Fitting a nanobody to a plant UBC domain

The surface this nanobody covers is mostly loops, bordered by a stretch of helix and a strand. It offers aromatic rings, a proline, small hydroxyl side chains and charges of both signs, and it belongs to a UBC core domain-containing protein from green plants.

Target sequence: MKWKCHIPGKQATDWEGGFYPLTMEFSEDYPTKPPKCKFPAGFFHPNIYPSGTVCLSILNEDEGWRPSITIKQLLLGIQELLDTPNPGSPAQSDAFVLFTQQKAEYVKKVKRQAASYPPPS

Starting nanobody: QVQLVESGGGLVQAGGSLRLSCAASGASAKINFMTWFRQAPGKEREFVAAVEWSGGTTTYLPSVKGRFTISRDNAKNTVYLQMSSLKPEDTAVYYCGGLFQLDSPRERYKFYWGQGTQVTVSS

Modelled complex:
């Protein structure tokens, strides 16, 4: 079971203006197990694996997942993650290194990515 | 299951050198990148250096650039941190970390941490 949706970049952040595609894959064990949430492969963010899979505690059954967590809460949590990366959970080298060591270059890449995911007209 | 094991920590006088090693074991997984972090008492864990496994591109914390060298041995799945011109402020627990591409249909990537190795630089 796959759900296709978009995460808008939060206003007043470097992610603003982007409309980022996300797939949610629900297993037979949902809601006991969380859905697997993916941006496009190669998506630039410190906590998103090269496959596009989102690394977030509320999406991990061994960490913060609870069966009572709603889809709305997941989508809001993913939106918040975009502008609030977790430096303790690096999921790719490029975005992680830029985020920690070259913030100006990080912001340039975030804004360039936002421009490549415009909202539908 | 991937395990990361650091070694090479210890006590050294200021100006001295140490070489840290971190070996990945129990893995059929492909390394994507390896990194060193450090944590001094009462402080947050701080990035030190990273190396991309493909191509060998390296990145350093500015305060250690020129004094520390990260390197890799692809055949041994081992990353090293050569530390020279050590200062008392380099005193910390040094942690190895790495992103691995797994041969698994559910999750193809996972980040692992080592247990840490103590480095103490006396004045």
């Amino acid at each position: 079971m796959k759900w296709k949706c978009h995460i808008p970049g939060k206003q007043a952040t470097d992610w603003e203006g982007g409309f980022y595609p996300l797939t949610m894959e629900f297993s037979e064990d949902y809601p006991t197990k969380p859905p697997k949430c993916k941006f496009p492969a190669g998506f630039f963010h410190p906590n998103i694996y090269p496959s596009g899979t989102v690394c977030l505690s509320i999406l991990n059954e061994d960490e913060g997942w609870r069966p009572s967590i709603t889809i709305k809460q997941l989508l809001l949590g993913i939106q918040e993650l975009l502008d609030t990366p977790n430096p303790g959970s690096p999921a790719q080298s490029d975005a992680f290194v830029l985020f920690t060591q070259q913030k100006a270059e990080y912001v340039k890449k975030v804004k360039r990515q936002a421009a490549s995911y415009p909202p539908p007209s | 299951q991937v395990q990361l094991v650091e070694s090479g920590g210890g006590l050294v006088q200021a100006g001295g050198s140490l070489r840290l090693s971190c070996a990945a074991s129990g893995a059929s997984a492909k390394i994507n990148f390896m990194t060193w972090f450090r944590q001094a008492p009462g402080k947050e864990r701080e990035f030190v250096a990273a190396v991309e496994w493909s191509g060998g591109t390296t990145t350093y914390l500015p305060s250690v650039k020129g004094r520390f060298t990260i390197s890799r041995d692809n055949a041994k799945n081992t990353v090293y941190l050569q530390m020279s011109s050590l200062k008392p402020e380099d005193t910390a627990v040094y942690y190895c970390g790495g992103l691995f591409q797994l041969d698994s249909p559910r999750e193809r990537y996972k980040f692992y941490w080592g247990q840490g190795t103590q480095v103490t630089v006396s004045s």

Every complex here is a computed model, and every binding outcome is a prediction drawn from it. Numbering runs sequentially along each chain and follows no antibody scheme.

At the start, binder F33 in CDR1 rests on target Q92 and S93, while framework F37 and F47 meet target F96 in the helix. From CDR3, L99 and Y109 lie against target Y49, and F111 against target P90. Each trial is compared with the baseline, the best design so far.

Trial 1 combines N32H in CDR1 with Q101R and F111K in CDR3, and comes out far ahead in the prediction. N32 had no lasting contact, whereas H32 lies against target Y49 and A91 and hydrogen-bonds to the A91 backbone. K111 trades the phenylalanine's contact with target P90 for a salt bridge to E63 and a hydrogen bond to S89, both natural partners for an amino group. Binder position 101 has no steady partner before or after. The whole nanobody also shifts, moving its F37 from target F96 to P87 and G88 and bringing its F33 onto target P90. The new polar bonds plausibly help, but no single substitution can take the credit. All three enter the baseline.

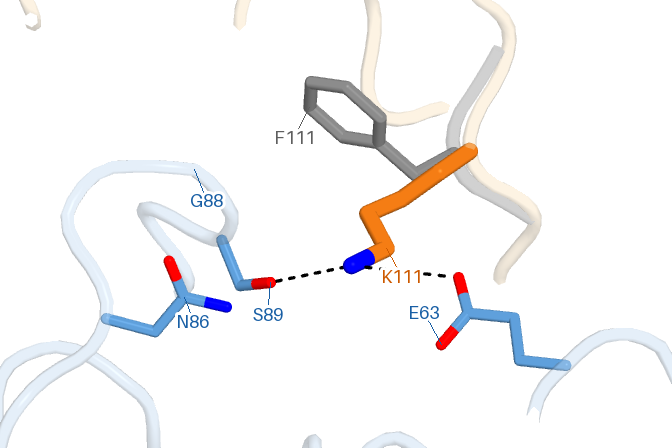
F111K near target E63, N86, G88 and S89, with the old binder laid onto the new pose, the old side chain gray, the new one orange and target residues blue. Only one of the repeated predictions is pictured each time, with dashes for its possible hydrogen bonds; only those that persist from model to model count as bonds in the text.

Trial 2 makes T57Q in CDR2 and P105D and E107D in CDR3, and falls far behind. In the baseline, T57 only grazes target V97 and P105 has no steady partner. Binder E107, however, forms a salt bridge with target K38, hydrogen bonds with S51 and T53, and a backbone hydrogen bond with K36. The model cannot place the variant reliably. E107D disturbs the best-connected position, which makes it a suspect, but this trial does not isolate it.

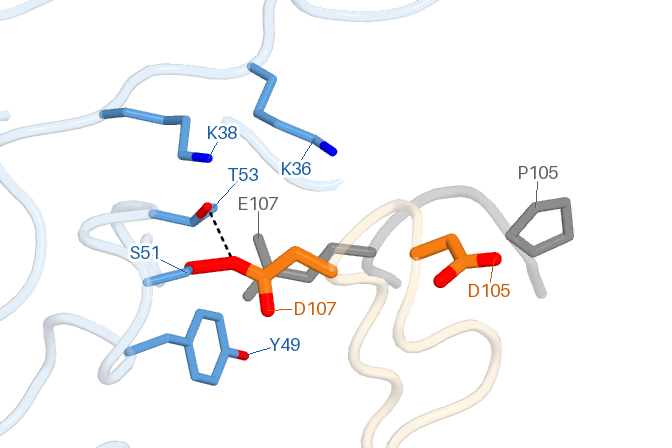
E107D and P105D, shown with target K36, K38, Y49, S51 and T53.

Trial 3, F33M, is far less likely to bind, by the model. The binder's ring had covered target P90, Q92 and S93, and with methionine no dependable pose emerges. Both side chains are hydrophobic, so the flat, rigid shape of phenylalanine may be what matters.

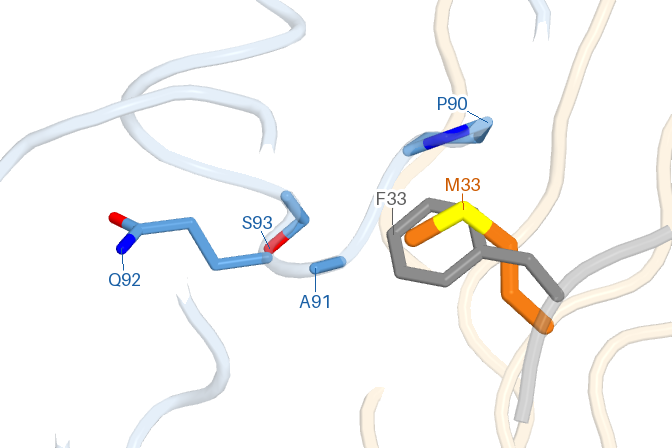
F33M beside target P90, A91, Q92 and S93.

Trial 4 joins F33Y to the CDR2 substitutions E52D and T57I, and the prediction puts it far behind. Binder E52 and T57 had only brushed target S93 and V97, respectively, so F33 seems to have the most to lose. The variant's placement is uncertain, though, and the effects cannot be separated.

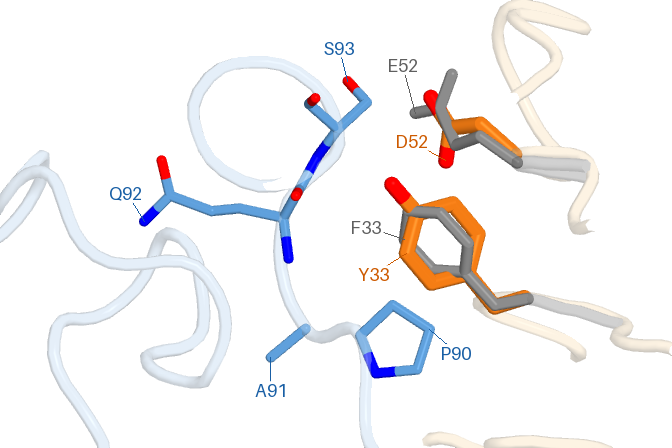
F33Y and E52D with target P90, A91, Q92 and S93.

Trial 5 takes E107D alone and also lands far behind, with no trustworthy pose. Aspartate keeps the charge but is one methylene shorter, and it may fit less comfortably among target K38, S51 and T53. This substitution would be enough to account for trial 2.

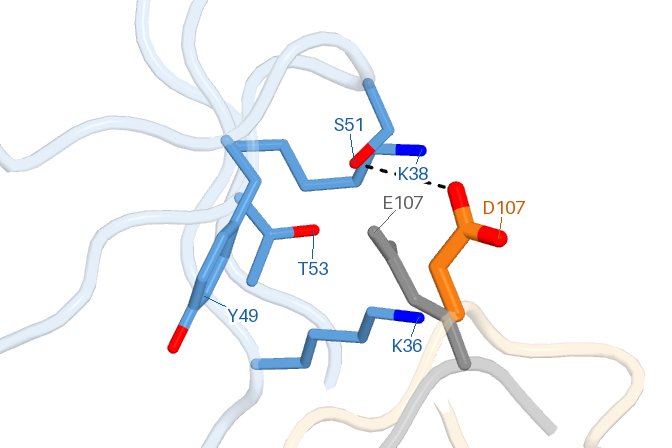
E107D beside target K36, K38, Y49, S51 and T53.

With F33Y alone, trial 6 is far less likely to bind in the model. Tyrosine keeps the ring that lay on target P90, Q92 and S93 and adds only a hydroxyl, yet the complex no longer settles into a clear arrangement. The site perhaps lacks either room or a partner for that group.

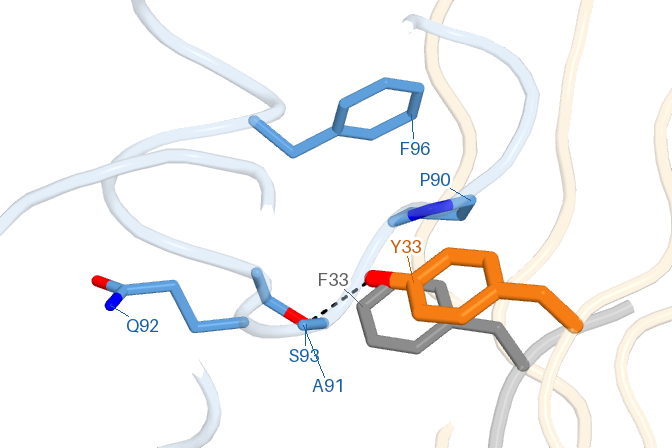
F33Y with target P90, A91, Q92, S93 and F96.

Trial 7 brings together F33W and T35Y in CDR1 and Y109G in CDR3, and trails the baseline by a wide margin. It enlarges binder F33, which rested on target P90, and T35, which just reached it, while removing the ring that lay against target Y49. Crowding and lost packing are both possible causes, but the pose is too doubtful to distinguish them.

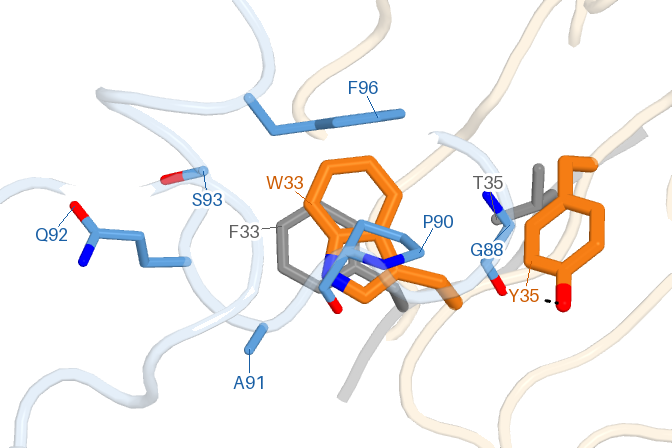
F33W and T35Y near target G88, P90, A91, Q92, S93 and F96.

Trial 8, P105D by itself, comes out ahead in the prediction. Neither proline nor aspartate holds a steady contact with the target, so the effect appears indirect. Elsewhere, binder R106 gains a salt bridge to target E61, binder T35 settles on target P90, and binder K65 takes over from T59 in packing against target Q101. Removing proline's backbone constraint may let CDR3 sit better. P105D is carried forward, which shows that a losing combination such as trial 2 can hide a useful substitution.

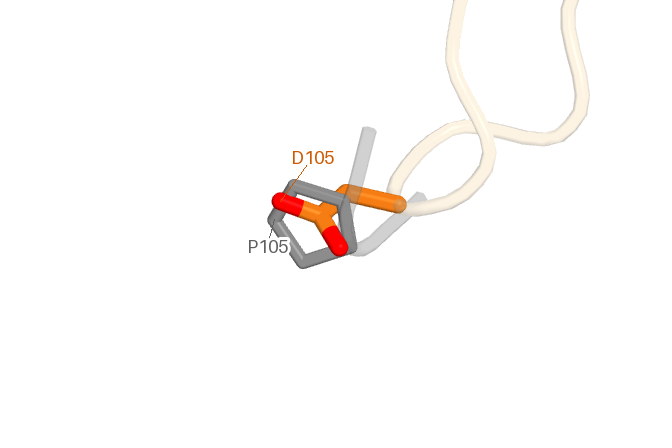
P105D, with no target residue close enough to be drawn.

Trial 9 repeats E107D on this new baseline and again finishes far behind. This time D107 keeps the hydrogen bonds to target S51 and T53, but loses glutamate's packing against T53. Among other changes, binder T35 leaves target P90 and binder Y60 loses a backbone hydrogen bond to target Q101, while binder K111 gains a salt bridge to target E63. The shorter side chain may keep its bonds at a cost to the surrounding fit, although these contacts only partly explain so large a drop.

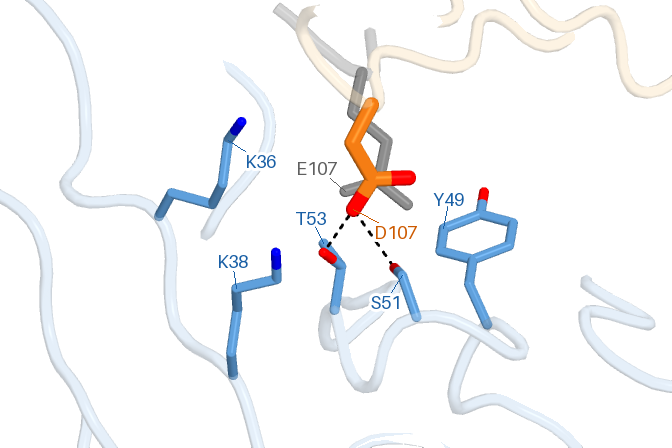
E107D among target K36, K38, Y49, S51 and T53.

In trial 10, R108T in CDR3 makes predicted binding far less likely. The arginine had formed a salt bridge with target D62, and the variant has no reliable placement. Short, neutral threonine presumably offers neither the reach nor the charge that this acidic loop suits.

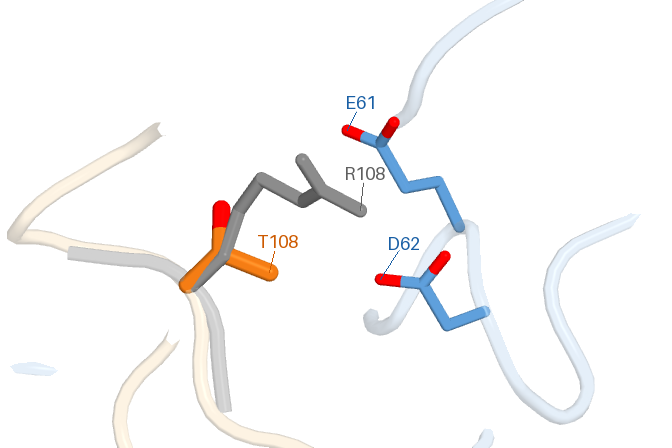
R108T near target E61 and D62, with the variant laid onto the earlier design's pose.

Trial 11 introduces T57N, R106P and E107K, and drops far behind. The baseline had binder T57 against target S93, binder R106 paired with target E61, and binder E107 bonded to target S51 and T53. Proline removes a positive charge and restricts the backbone, while lysine reverses the charge at position 107. Any of the three could contribute, and the modeled complex is too uncertain to show which.

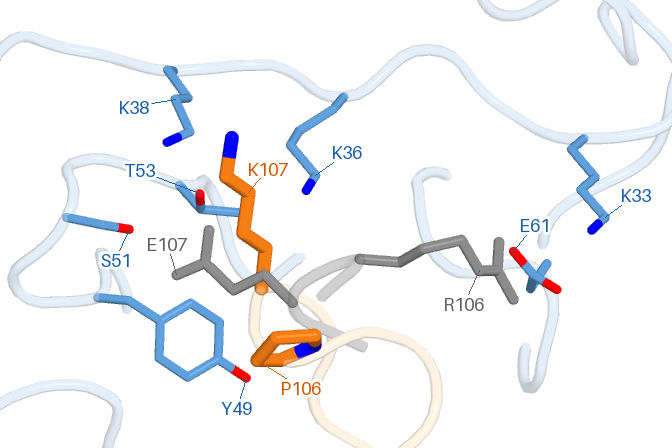
E107K and R106P near target K33, K38, S51, T53 and E61, with the variant laid onto the earlier design's pose.

Trial 12, E52K, comes out about level with the baseline. Either side chain merely skims target S93. Binder L99 gains contact with target P90, while binder T57 loses contact with target S93. Tolerance of a charge reversal suggests that charge matters little at this position. The baseline keeps E52.

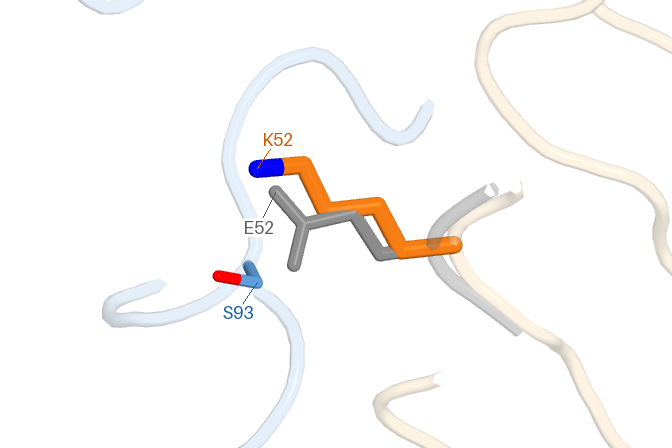
E52K beside target S93.

Trial 13 changes CDR3 with L102Y, R106Y and R108N, and the model rates it far less likely to bind. Y102 loses leucine's faint contact with target D62. The arginines' salt bridges to target E61 and D62 disappear, leaving binder Y106 grazing target S51 and binder N108 grazing target K36. Binder K111 gains a salt bridge to target E63, and the like-charge approach of binder R106 to target K33 is gone, but these apparently do not compensate. The result agrees with trial 10, though it isolates no substitution.

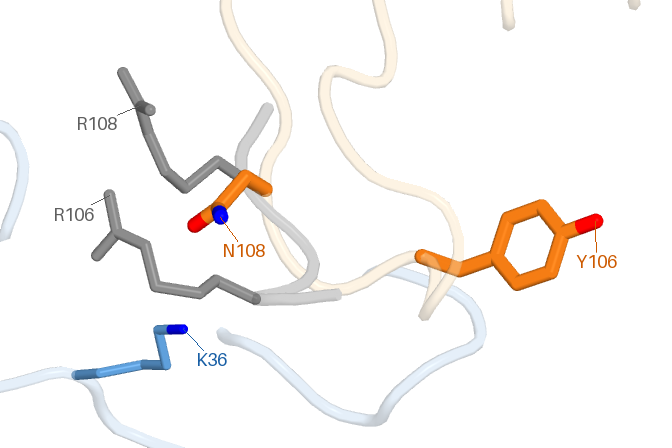
R106Y and R108N with target K36, the old binder laid onto the new pose.

Trial 14, F33T, ends far behind in the prediction, with no convincing pose. Small, polar threonine probably cannot cover target P90, Q92 and S93 as the ring did. Since methionine and tyrosine also lose on their own, this patch seems to select for both the shape and the nonpolar character of phenylalanine.

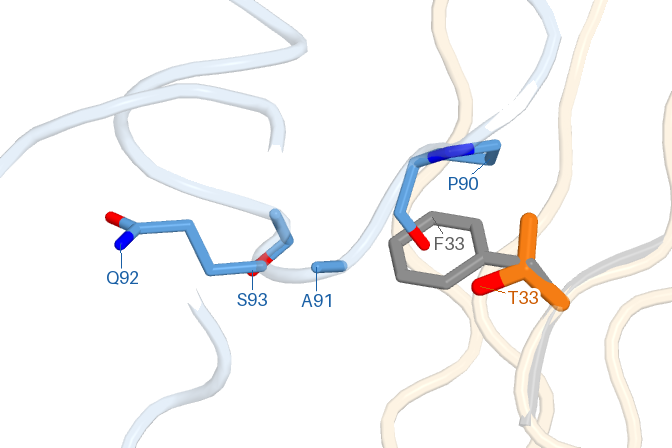
F33T near target P90, A91, Q92 and S93, with the variant laid onto the earlier design's pose.

Trial 15 makes T59I in CDR2 and comes out behind. Threonine had packed against target F96 and V97 while hydrogen-bonding to T100 and Q101. Isoleucine touches the same helix residues but has no hydroxyl, and those bonds vanish. Binder F33 gains contact with target A91, but binder T35, K65 and K111 lose interactions. The helix face is partly polar, and added hydrophobic bulk seems a poor exchange for hydrogen bonding.

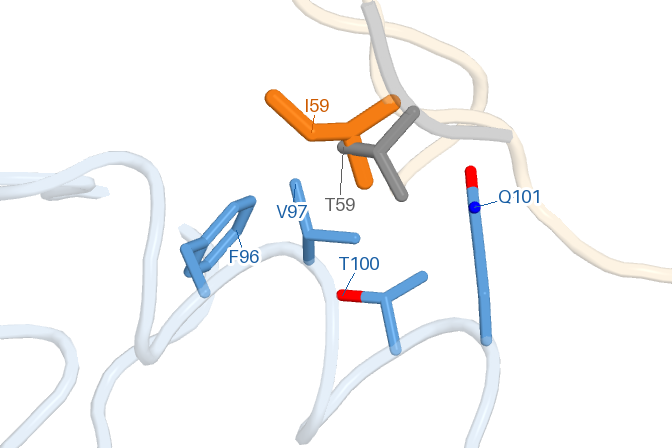
T59I against target F96, V97, T100 and Q101.

Trial 16, L99H in CDR3, is more likely to bind, by the model. Leucine simply lay against target Y49. Histidine preserves that contact, adds packing on target S89, and hydrogen-bonds to Y49 and the backbone of P90. Its ring can pack while donating and accepting hydrogen bonds, which probably suits a site lined with hydroxyl and backbone groups. Binder F33 also reaches target A91, and binder K111 gains a salt bridge to target E63. L99H is kept.

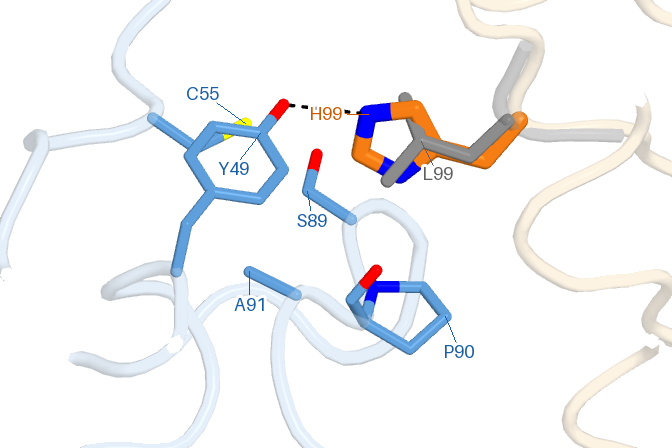
L99H among target Y49, C55, S89, P90 and A91.

The best design overall carries N32H, L99H, Q101R, P105D and F111K. It comes out far ahead of the starting nanobody in the prediction, and its interface is modeled with confidence.

Final nanobody: QVQLVESGGGLVQAGGSLRLSCAASGASAKIHFMTWFRQAPGKEREFVAAVEWSGGTTTYLPSVKGRFTISRDNAKNTVYLQMSSLKPEDTAVYYCGGHFRLDSDRERYKKYWGQGTQVTVSS

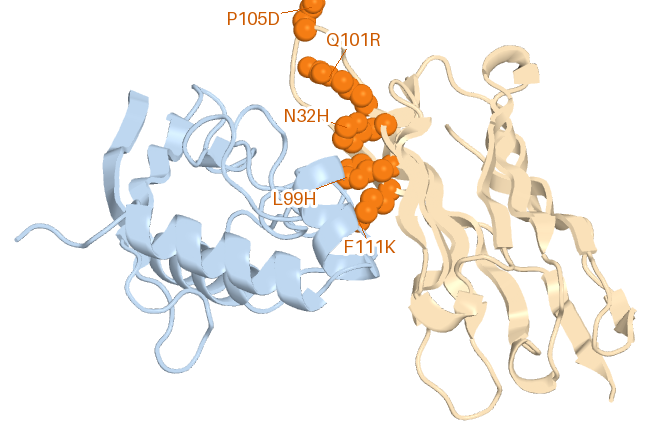
The whole final complex, with the target pale blue, the binder pale orange and side chains that differ from the start as orange spheres.

The predictions favor a binder with phenylalanine at position 33, covering target P90 through S93, and glutamate at 107, reaching target K38, S51 and T53. They favor side chains that both pack and hydrogen-bond: threonine at 59 on the target helix, and histidine at 99 beside target Y49. The target's acidic E61, D62 and E63 are met by binder R106, R108 and K111, of which only R108 is tested alone. Binder H32 and K111 make fitting contacts, but their benefit is established only as a group with R101. Aspartate is preferred to proline at 105, apparently indirectly, and position 52 accepts either charge. The changes to avoid are replacing the binder's F33, even with tyrosine, shortening its E107, trading the hydroxyl of T59 for hydrophobic bulk, and removing positive charge opposite the target's acidic loop.